# Mutational trials of a minibinder against a bacterial M48 family metallopeptidase

The starting design was an 87-residue helical minibinder that lay against a bacterial M48 family metallopeptidase, or possibly one domain of it. All structures and mutation effects were inferred by computation, not measured.

Target sequence: MNNFCKAAAVEAFKAYFTTKGQQRFGDRVNHFAPKVGVRITGIKIKDLGFRWASCGTSGVLNFHWACMMAPLKIIDYIVVHELCHLHQRNHSDRFWNEVDKVMPDYAERKEWLRKHGASLTL

Starting design: QNVFLDLFQKMLRPYQEADEDEVDWFKDILEDFIKYAKKRLKEKVKENPSLKEKALKMLEEAKEAAEKVEEEIEKKLEKRKKKKKKQ

Computed backbone of the complex, before any changes:
């Protein structure tokens, strides 16, 4: 196995997903933000290590580049989850009620991430 | 050794129970990546024409890997459809 060739291919995928992720996550955020009832200030696609997403205090949503490998239903869950943090910063009952209003099947998608989230890597 | 086959198979791992729309989403990502890679390799060959043969080989390997992985995911979808009909 040529480790240099593999590393170069991984970096090409990271660059591709970072570039395309801006558009695709942007489209999903634009779809769900009105449904959640929030405004965002922007999105960034970056390397978040072991996290899939985060919500900054400025209202910028960050998404991990490898989330682009996830099925659309899972991408939508990650988006809704982060949008709901603009209402509730903690994972309280109120937070999950906000998610449930928009995405009643969220528990199924959350369980998918628990079981398969580690497979969102190269 | 086809390095793209290894990577595309890793991308396939989250799609073990994907429905038809999710399979289409996966295939679109692979095909779009190949277009992206082709564009980037064309730019590099323009800067250094001696890279042309290597770039063409890399693109061919990526296309071959994509065909294999797309066939694999379609077989998984077909198996799930058959199980659904029996149940």
């Amino acid at each position: 196995m040529n480790n240099f060739c593999k590393a170069a291919a991984v970096e090409a995928f990271k660059a591709y997903f970072t570039t395309k992720g801006q558009q695709r996550f942007g489209d999903r955020v634009n779809h769900f933000a009105p449904k959640v009832g929030v405004r965002i200030t922007g999105i960034k696609i970056k390397d978040l290590g072991f996290r899939w997403a985060s919500c900054g205090t400025s209202g910028v949503l960050n998404f991990h580049w490898a989330c682009m490998m996830a099925p659309l239903k899972i991408i939508d869950y990650i988006v809704v989850h982060e949008l709901c943090h603009l209402h509730q910063r903690n994972h309280s009952d109120r937070f999950w009620n906000e998610v449930d209003k928009v995405m009643p099947d969220y528990a199924e998608r959350k369980e998918w991430l628990r079981k398969h989230g580690a497979s969102l890597t190269l | 050794q086809n390095v793209f086959l290894d990577l595309f198979q890793k991308m396939l791992r989250p799609y073990q129970e994907a429905d038809e729309d999710e399979v289409d989403w996966f295939k679109d990502i692979l095909e779009d990546f190949i277009k992206y890679a082709k564009k980037r390799l064309k730019e590099k060959v323009k800067e250094n024409p001696s890279l042309k043969e290597k770039a063409l080989k890399m693109l061919e390997e990526a296309k071959e890997a994509a065909e294999k992985v797309e066939e694999e995911i379609e077989k998984k979808l077909e198996k799930r459809k058959k199980k659904k009909k029996k149940q």

In the first helix, binder L7, F8 and M11 gathered around target F13, while binder R13 and P14 met the target's C-terminal region. Binder Y15, in the following loop, hydrogen-bonded to the backbone of target M69 and A70. In the second helix, binder E22 and W25 lay near target P71 and L72, and binder D32, F33 and Y36 surrounded target Y16.

Each trial introduced mutations into the best binder so far, termed the working design.

## 1. Y36E

Binder Y36, in the second helix, rested against target Y16 and was replaced by glutamate. The predicted binding outlook for Y36E was negative, and the mutation was dropped. E36 made no lasting contact with the target, suggesting that a flexible, charged side chain could not replace the aromatic ring beside target Y16.

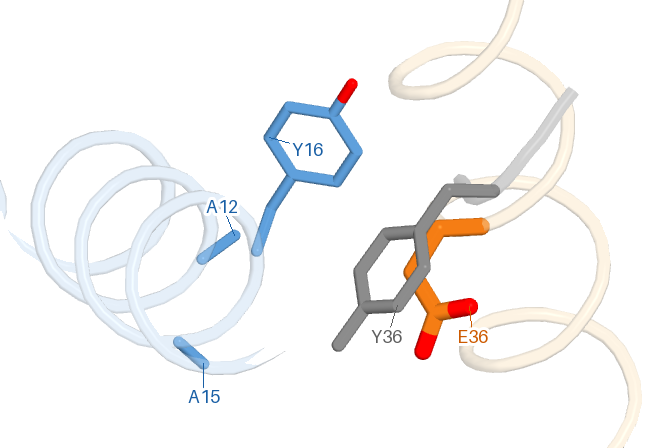
Y36E near target A12, A15 and Y16, with the old side chain in gray, the new one in orange and target residues in blue. Here and below, any dashes link polar atoms that lie close in one sampled model; some don't hold up in repeat predictions, and the text doesn't count them.

## 2. Q1N

Q1N shortened the binder's N-terminal residue, which had no persistent target contact. Computationally, the variant bound comparably to the working design and was not retained. N1 also stayed free of the target, consistent with a terminus that contributed little.

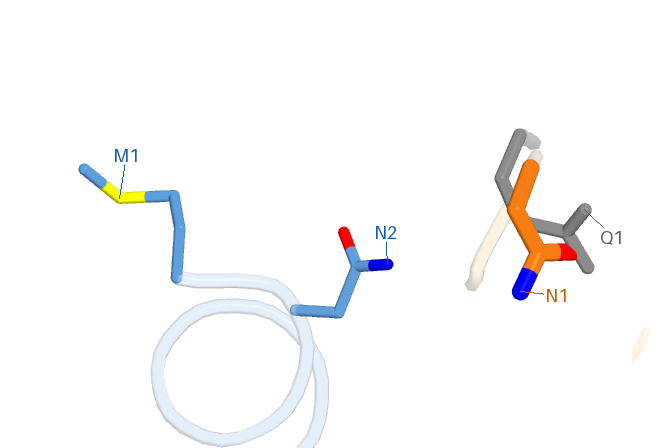
Q1N near target M1 and N2.

## 3. L7M and Y15R

Binder L7 touched target A9, V10 and F13, while binder Y15 lay against target P71 and hydrogen-bonded to the M69 and A70 backbone. With L7M and Y15R in place, the binder appeared to match the working design in predicted binding. Neither was kept.

M7 preserved the leucine's contacts and reached target L122, and R15 reproduced those of the tyrosine. Methionine remains hydrophobic, and arginine combines a long aliphatic stem with hydrogen-bond donors, which may explain why the pair was tolerated.

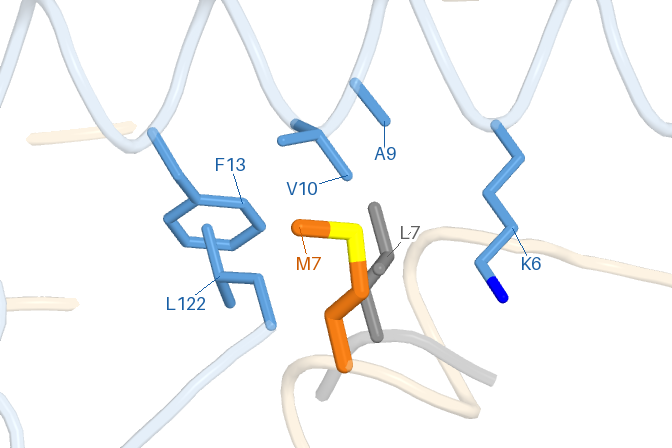
L7M among target K6, A9, V10, F13 and L122.

## 4. L7F

Binder L7, in the first helix against target A9, V10 and F13, was changed to phenylalanine. The L7F variant was predicted to perform on par with the working design, so leucine remained. F7 added target L122, but binder R13 lost its hydrogen bond to target T121 and binder P14 left target L120. The patch seemed to accept a larger hydrophobic group without net benefit.

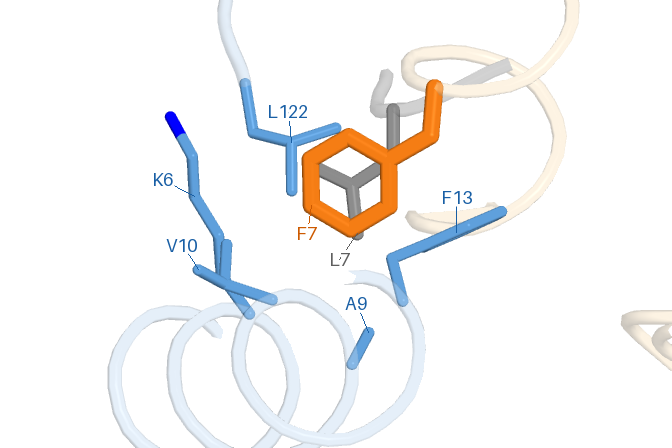
L7F among target K6, A9, V10, F13 and L122.

## 5. R13Q and F33E

Binder R13 touched target S119 and hydrogen-bonded to the T121 backbone, while binder F33 nestled against target A12, F13 and Y16. The computed outlook for R13Q with F33E was strongly negative, and both were discarded.

The variant could not be placed reliably on the target. Burying a carboxylate in the largely nonpolar site of binder F33 would plausibly be costly, but the loss of the arginine may also have mattered.

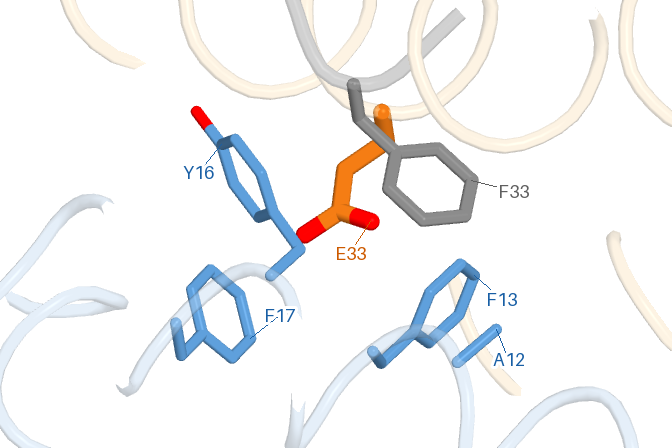
F33E near target A12, F13, Y16 and F17.

## 6. E22D

Binder E22, in the second helix, leaned on target P71 and was shortened to aspartate. Computationally, E22D bound favorably compared with the working design and was carried forward.

D22 only grazed target P71 and L72. Elsewhere, binder P14 gained target S119 and binder Q16 reached target H116, while binder L7 lost target V10. The shorter side chain may have let the binder settle differently, although its own contacts did not explain the gain.

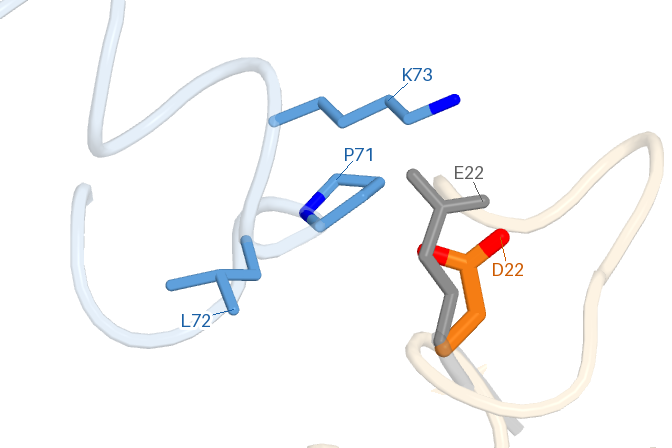
E22D beside target P71, L72 and K73.

## 7. P14N and W25Y

Binder P14 touched target W112, S119 and L120. Binder W25 lay against target L72 and I75 and hydrogen-bonded to the A70 backbone. With P14N and W25Y in place, the binder was predicted to outbind the working design, and both were adopted.

N14 stayed against target W112 and formed hydrogen bonds to S119 and the M69 backbone, which a proline side chain cannot do. Y25 kept target L72 and I75, added R24 and hydrogen-bonded to the M68 backbone. Binder R13 lost its contacts with target S119 and T121. The new polar pairings may have outweighed that loss, but neither mutation was tested alone.

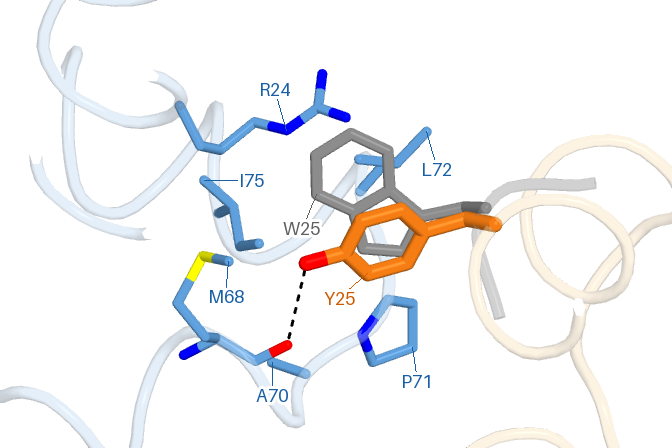
W25Y among target R24, M68, A70, P71, L72 and I75.

## 8. F33W and K54Y

Binder F33 sat against target A12, F13 and Y16, whereas binder K54, in the third helix, just brushed target F4. In the prediction, the variant with F33W and K54Y performed worse than the working design and was set aside.

W33 kept the same partners and Y54 met target C5, but binder F4 lost target F13, binder M11 lost target F17, and binder Y15 lost its packing against target A70. Added bulk at either position may have disturbed the fit.

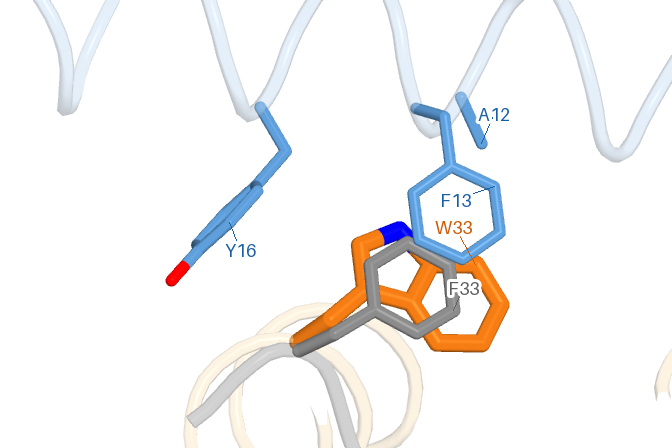
F33W against target A12, F13 and Y16.

## 9. M11F

Binder M11, in the first helix, faced a hydrophobic patch that included target F13 and M69, and was replaced by phenylalanine. The predicted binding outlook for M11F was positive, and it joined the working design.

F11 held steady contact only with target M69, but binder R13 regained its hydrogen bonds to the backbone of target S119 and T121. A rigid ring against methionine may have seated this end of the helix more favorably.

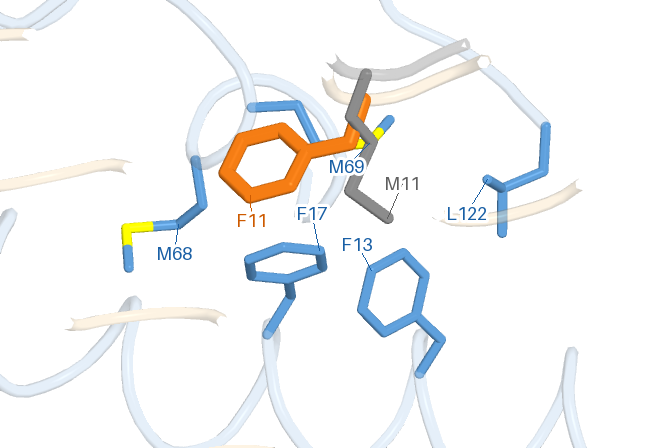
M11F near target F13, F17, M68, M69 and L122.

## 10. Y25F and Y36H

Binder Y25 touched target R24, L72 and I75 and hydrogen-bonded to the M68 backbone, while binder Y36 rested on target Y16. Computationally, the binder carrying Y25F and Y36H bound far less favorably than the working design, so both tyrosines stayed.

No dependable binding arrangement emerged. Phenylalanine lacks the hydroxyl that could bond to target M68, and histidine offers target Y16 a smaller, more polar ring. Either change, or both, could have been responsible.

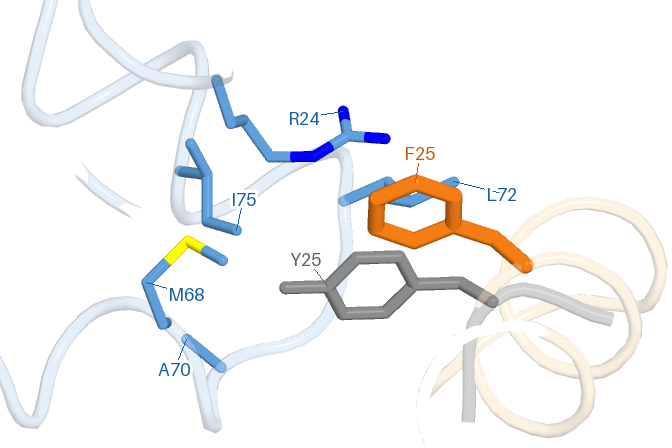
Y25F, overlaid on the earlier design's pose, near target R24, M68, A70, L72 and I75.

## 11. E61D

Binder E61 lay in the third helix without a stable target contact. With E61D in place, the modelled binder appeared to match the working design, which was left unchanged. D61 was likewise out of reach, so exchanging one acid for another probably altered little at the interface.

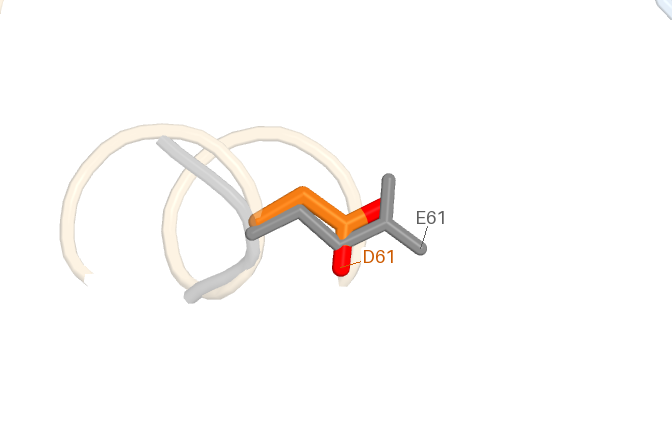
E61D, with no target residue close enough to be drawn.

## 12. V3P

Binder V3, at the start of the first helix, touched target K6. The V3P variant was computed to perform on par with the working design and was not taken further. P3 contacted target C5 as well as K6, while binder D22 lost target P71 and L72 and binder R13 lost target T121. Proline often fits a helix's first turn, which may account for the tolerance.

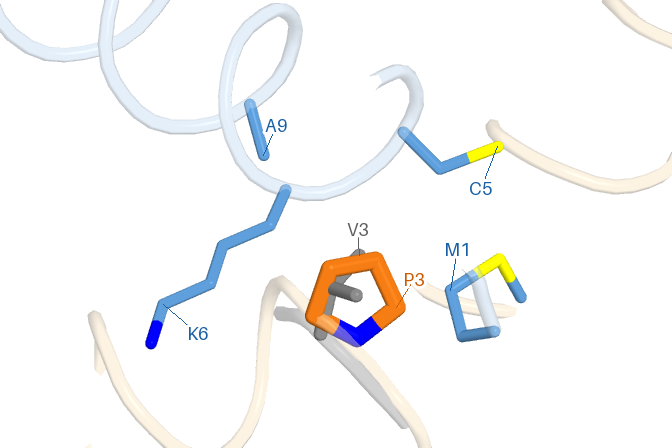
V3P near target M1, C5, K6 and A9.

## 13. K86A

Binder K86, near the C-terminal end of the third helix, did not engage the target. The predicted binding outlook for K86A was neutral, and lysine was retained. A86 also made no contact, suggesting that this distant charge mattered little.

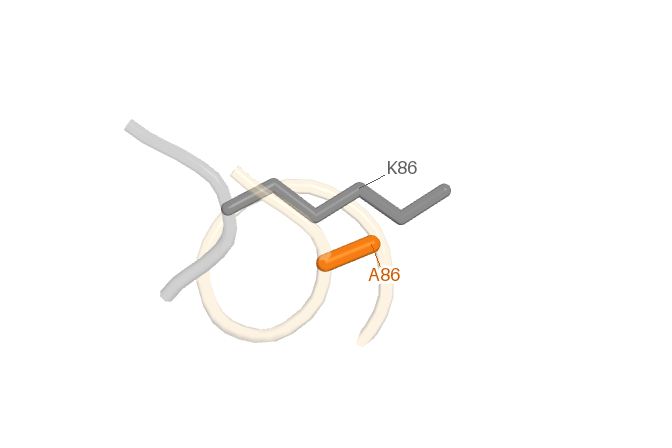
K86A, with no target residue near enough to be shown.

## 14. F4I and F11Q

In the first helix, binder F4 touched target A9 and binder F11 touched target M69. Computationally, F4I with F11Q bound very unfavorably compared with the working design, and the pair was rejected.

I4 scarcely reached target A9. Q11 remained against target M69 and hydrogen-bonded to the T121 backbone, while binder R13 lost both target S119 and T121. The new bond may not have repaid placing a polar amide in hydrophobic surroundings, though the smaller residue at position 4 could share the responsibility.

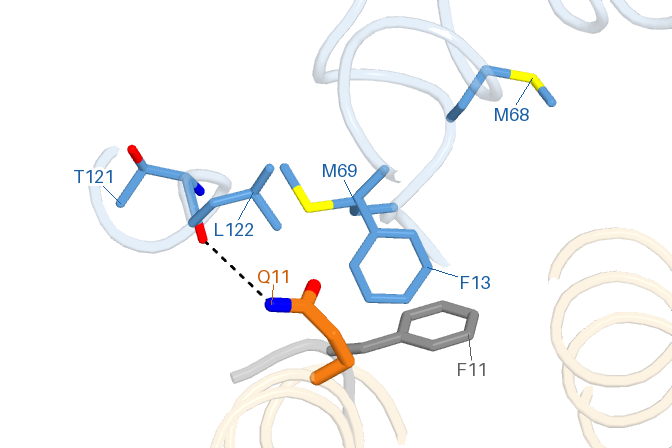
F11Q near target F13, M68, M69, T121 and L122.

## 15. D22W

In the current working design, binder D22 touched target P71 and hydrogen-bonded to the L72 backbone. With D22W in place, the binder was predicted to underperform by a wide margin, and aspartate was kept.

W22 still met target P71 but bonded to the M69 backbone instead. Binder K10 lost target L122, and binder R13 lost target S119. An indole cannot accept a backbone NH hydrogen bond as a carboxylate can, and its bulk may have displaced the neighboring helix.

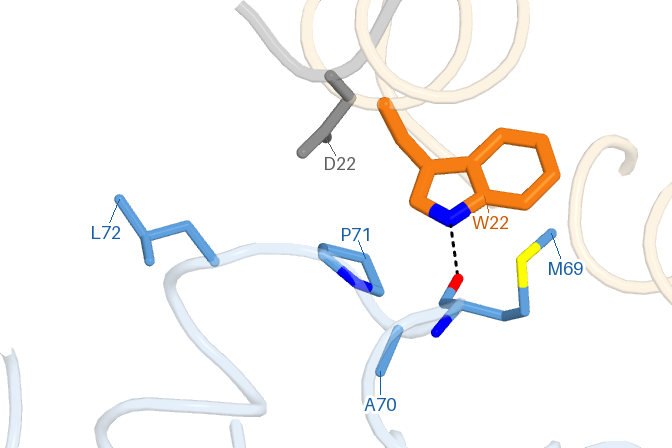
D22W beside target M69, A70, P71 and L72.

## 16. I29D

Binder I29, in the second helix, lay against the rings of target Y16 and F17. The I29D variant performed far worse than the working design in the prediction and was abandoned. Its position on the target could not be established with confidence. Aspartate probably removed hydrophobic packing while forcing a charge against an aromatic surface.

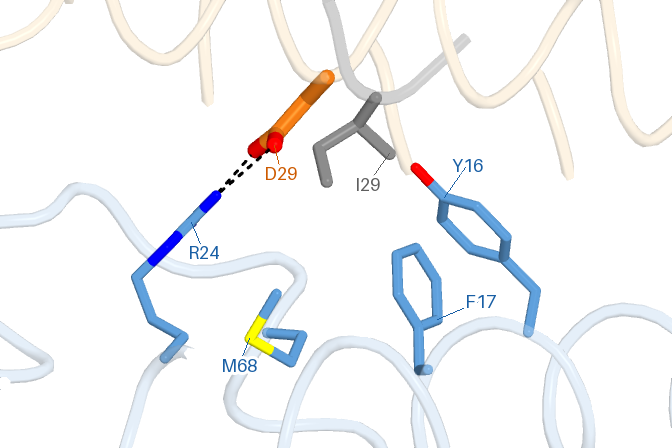
I29D near target Y16, F17, R24 and M68.

## 17. L7Y and D22N

Binder L7 contacted target A9, V10, F13 and L122, and binder D22 touched target P71 and hydrogen-bonded to the L72 backbone. The computed outlook for L7Y with D22N was strongly negative, and neither was adopted.

Y7 lost target A9 and bonded to the L122 backbone, while binder R13 lost target S119 and T121. N22 kept the aspartate's contacts. Since phenylalanine had been tolerated at position 7 in an earlier design, the added hydroxyl or the lost charge at position 22 might have been responsible.

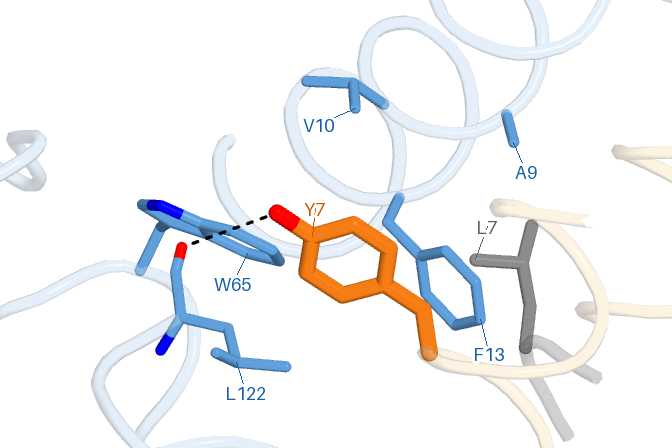
L7Y near target A9, V10, F13, W65 and L122.

## Final design and what the target favored

The best design overall came from trial 9 and carried M11F, P14N, E22D and W25Y. It was predicted to bind far better than the starting design, with a confidently modelled interface.

Final design: QNVFLDLFQKFLRNYQEADEDDVDYFKDILEDFIKYAKKRLKEKVKENPSLKEKALKMLEEAKEAAEKVEEEIEKKLEKRKKKKKKQ

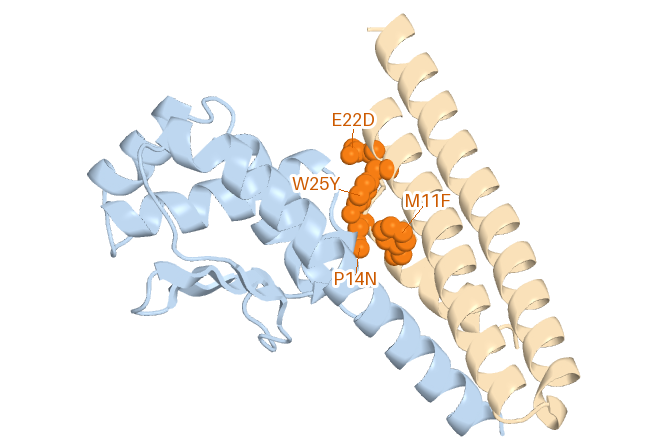
The final complex, with the target in pale blue, the binder in pale orange and the side chains that differ from the start as orange spheres.

The predictions favored hydrophobic coverage of target A9, F13, Y16, F17 and M69. Binder position 7 accepted leucine or phenylalanine, and position 11 preferred phenylalanine to methionine. The best design covered target Y16 with binder I29, F33 and Y36, beside a salt bridge from binder D32 to target K20. Acidic replacements were unfavorable at positions 29 and 36, and possibly at 33, where the change was not isolated.

Along the target backbone from M68 to L72, the predictions favored hydrogen-bonding side chains: a short acid at binder position 22, asparagine at 14 together with tyrosine at 25, and tyrosine at 15, where arginine also appeared tolerable. They argued against a large ring at position 22 and against charge in the hydrophobic center, and were indifferent to the mutations tried at positions 1, 3, 61 and 86.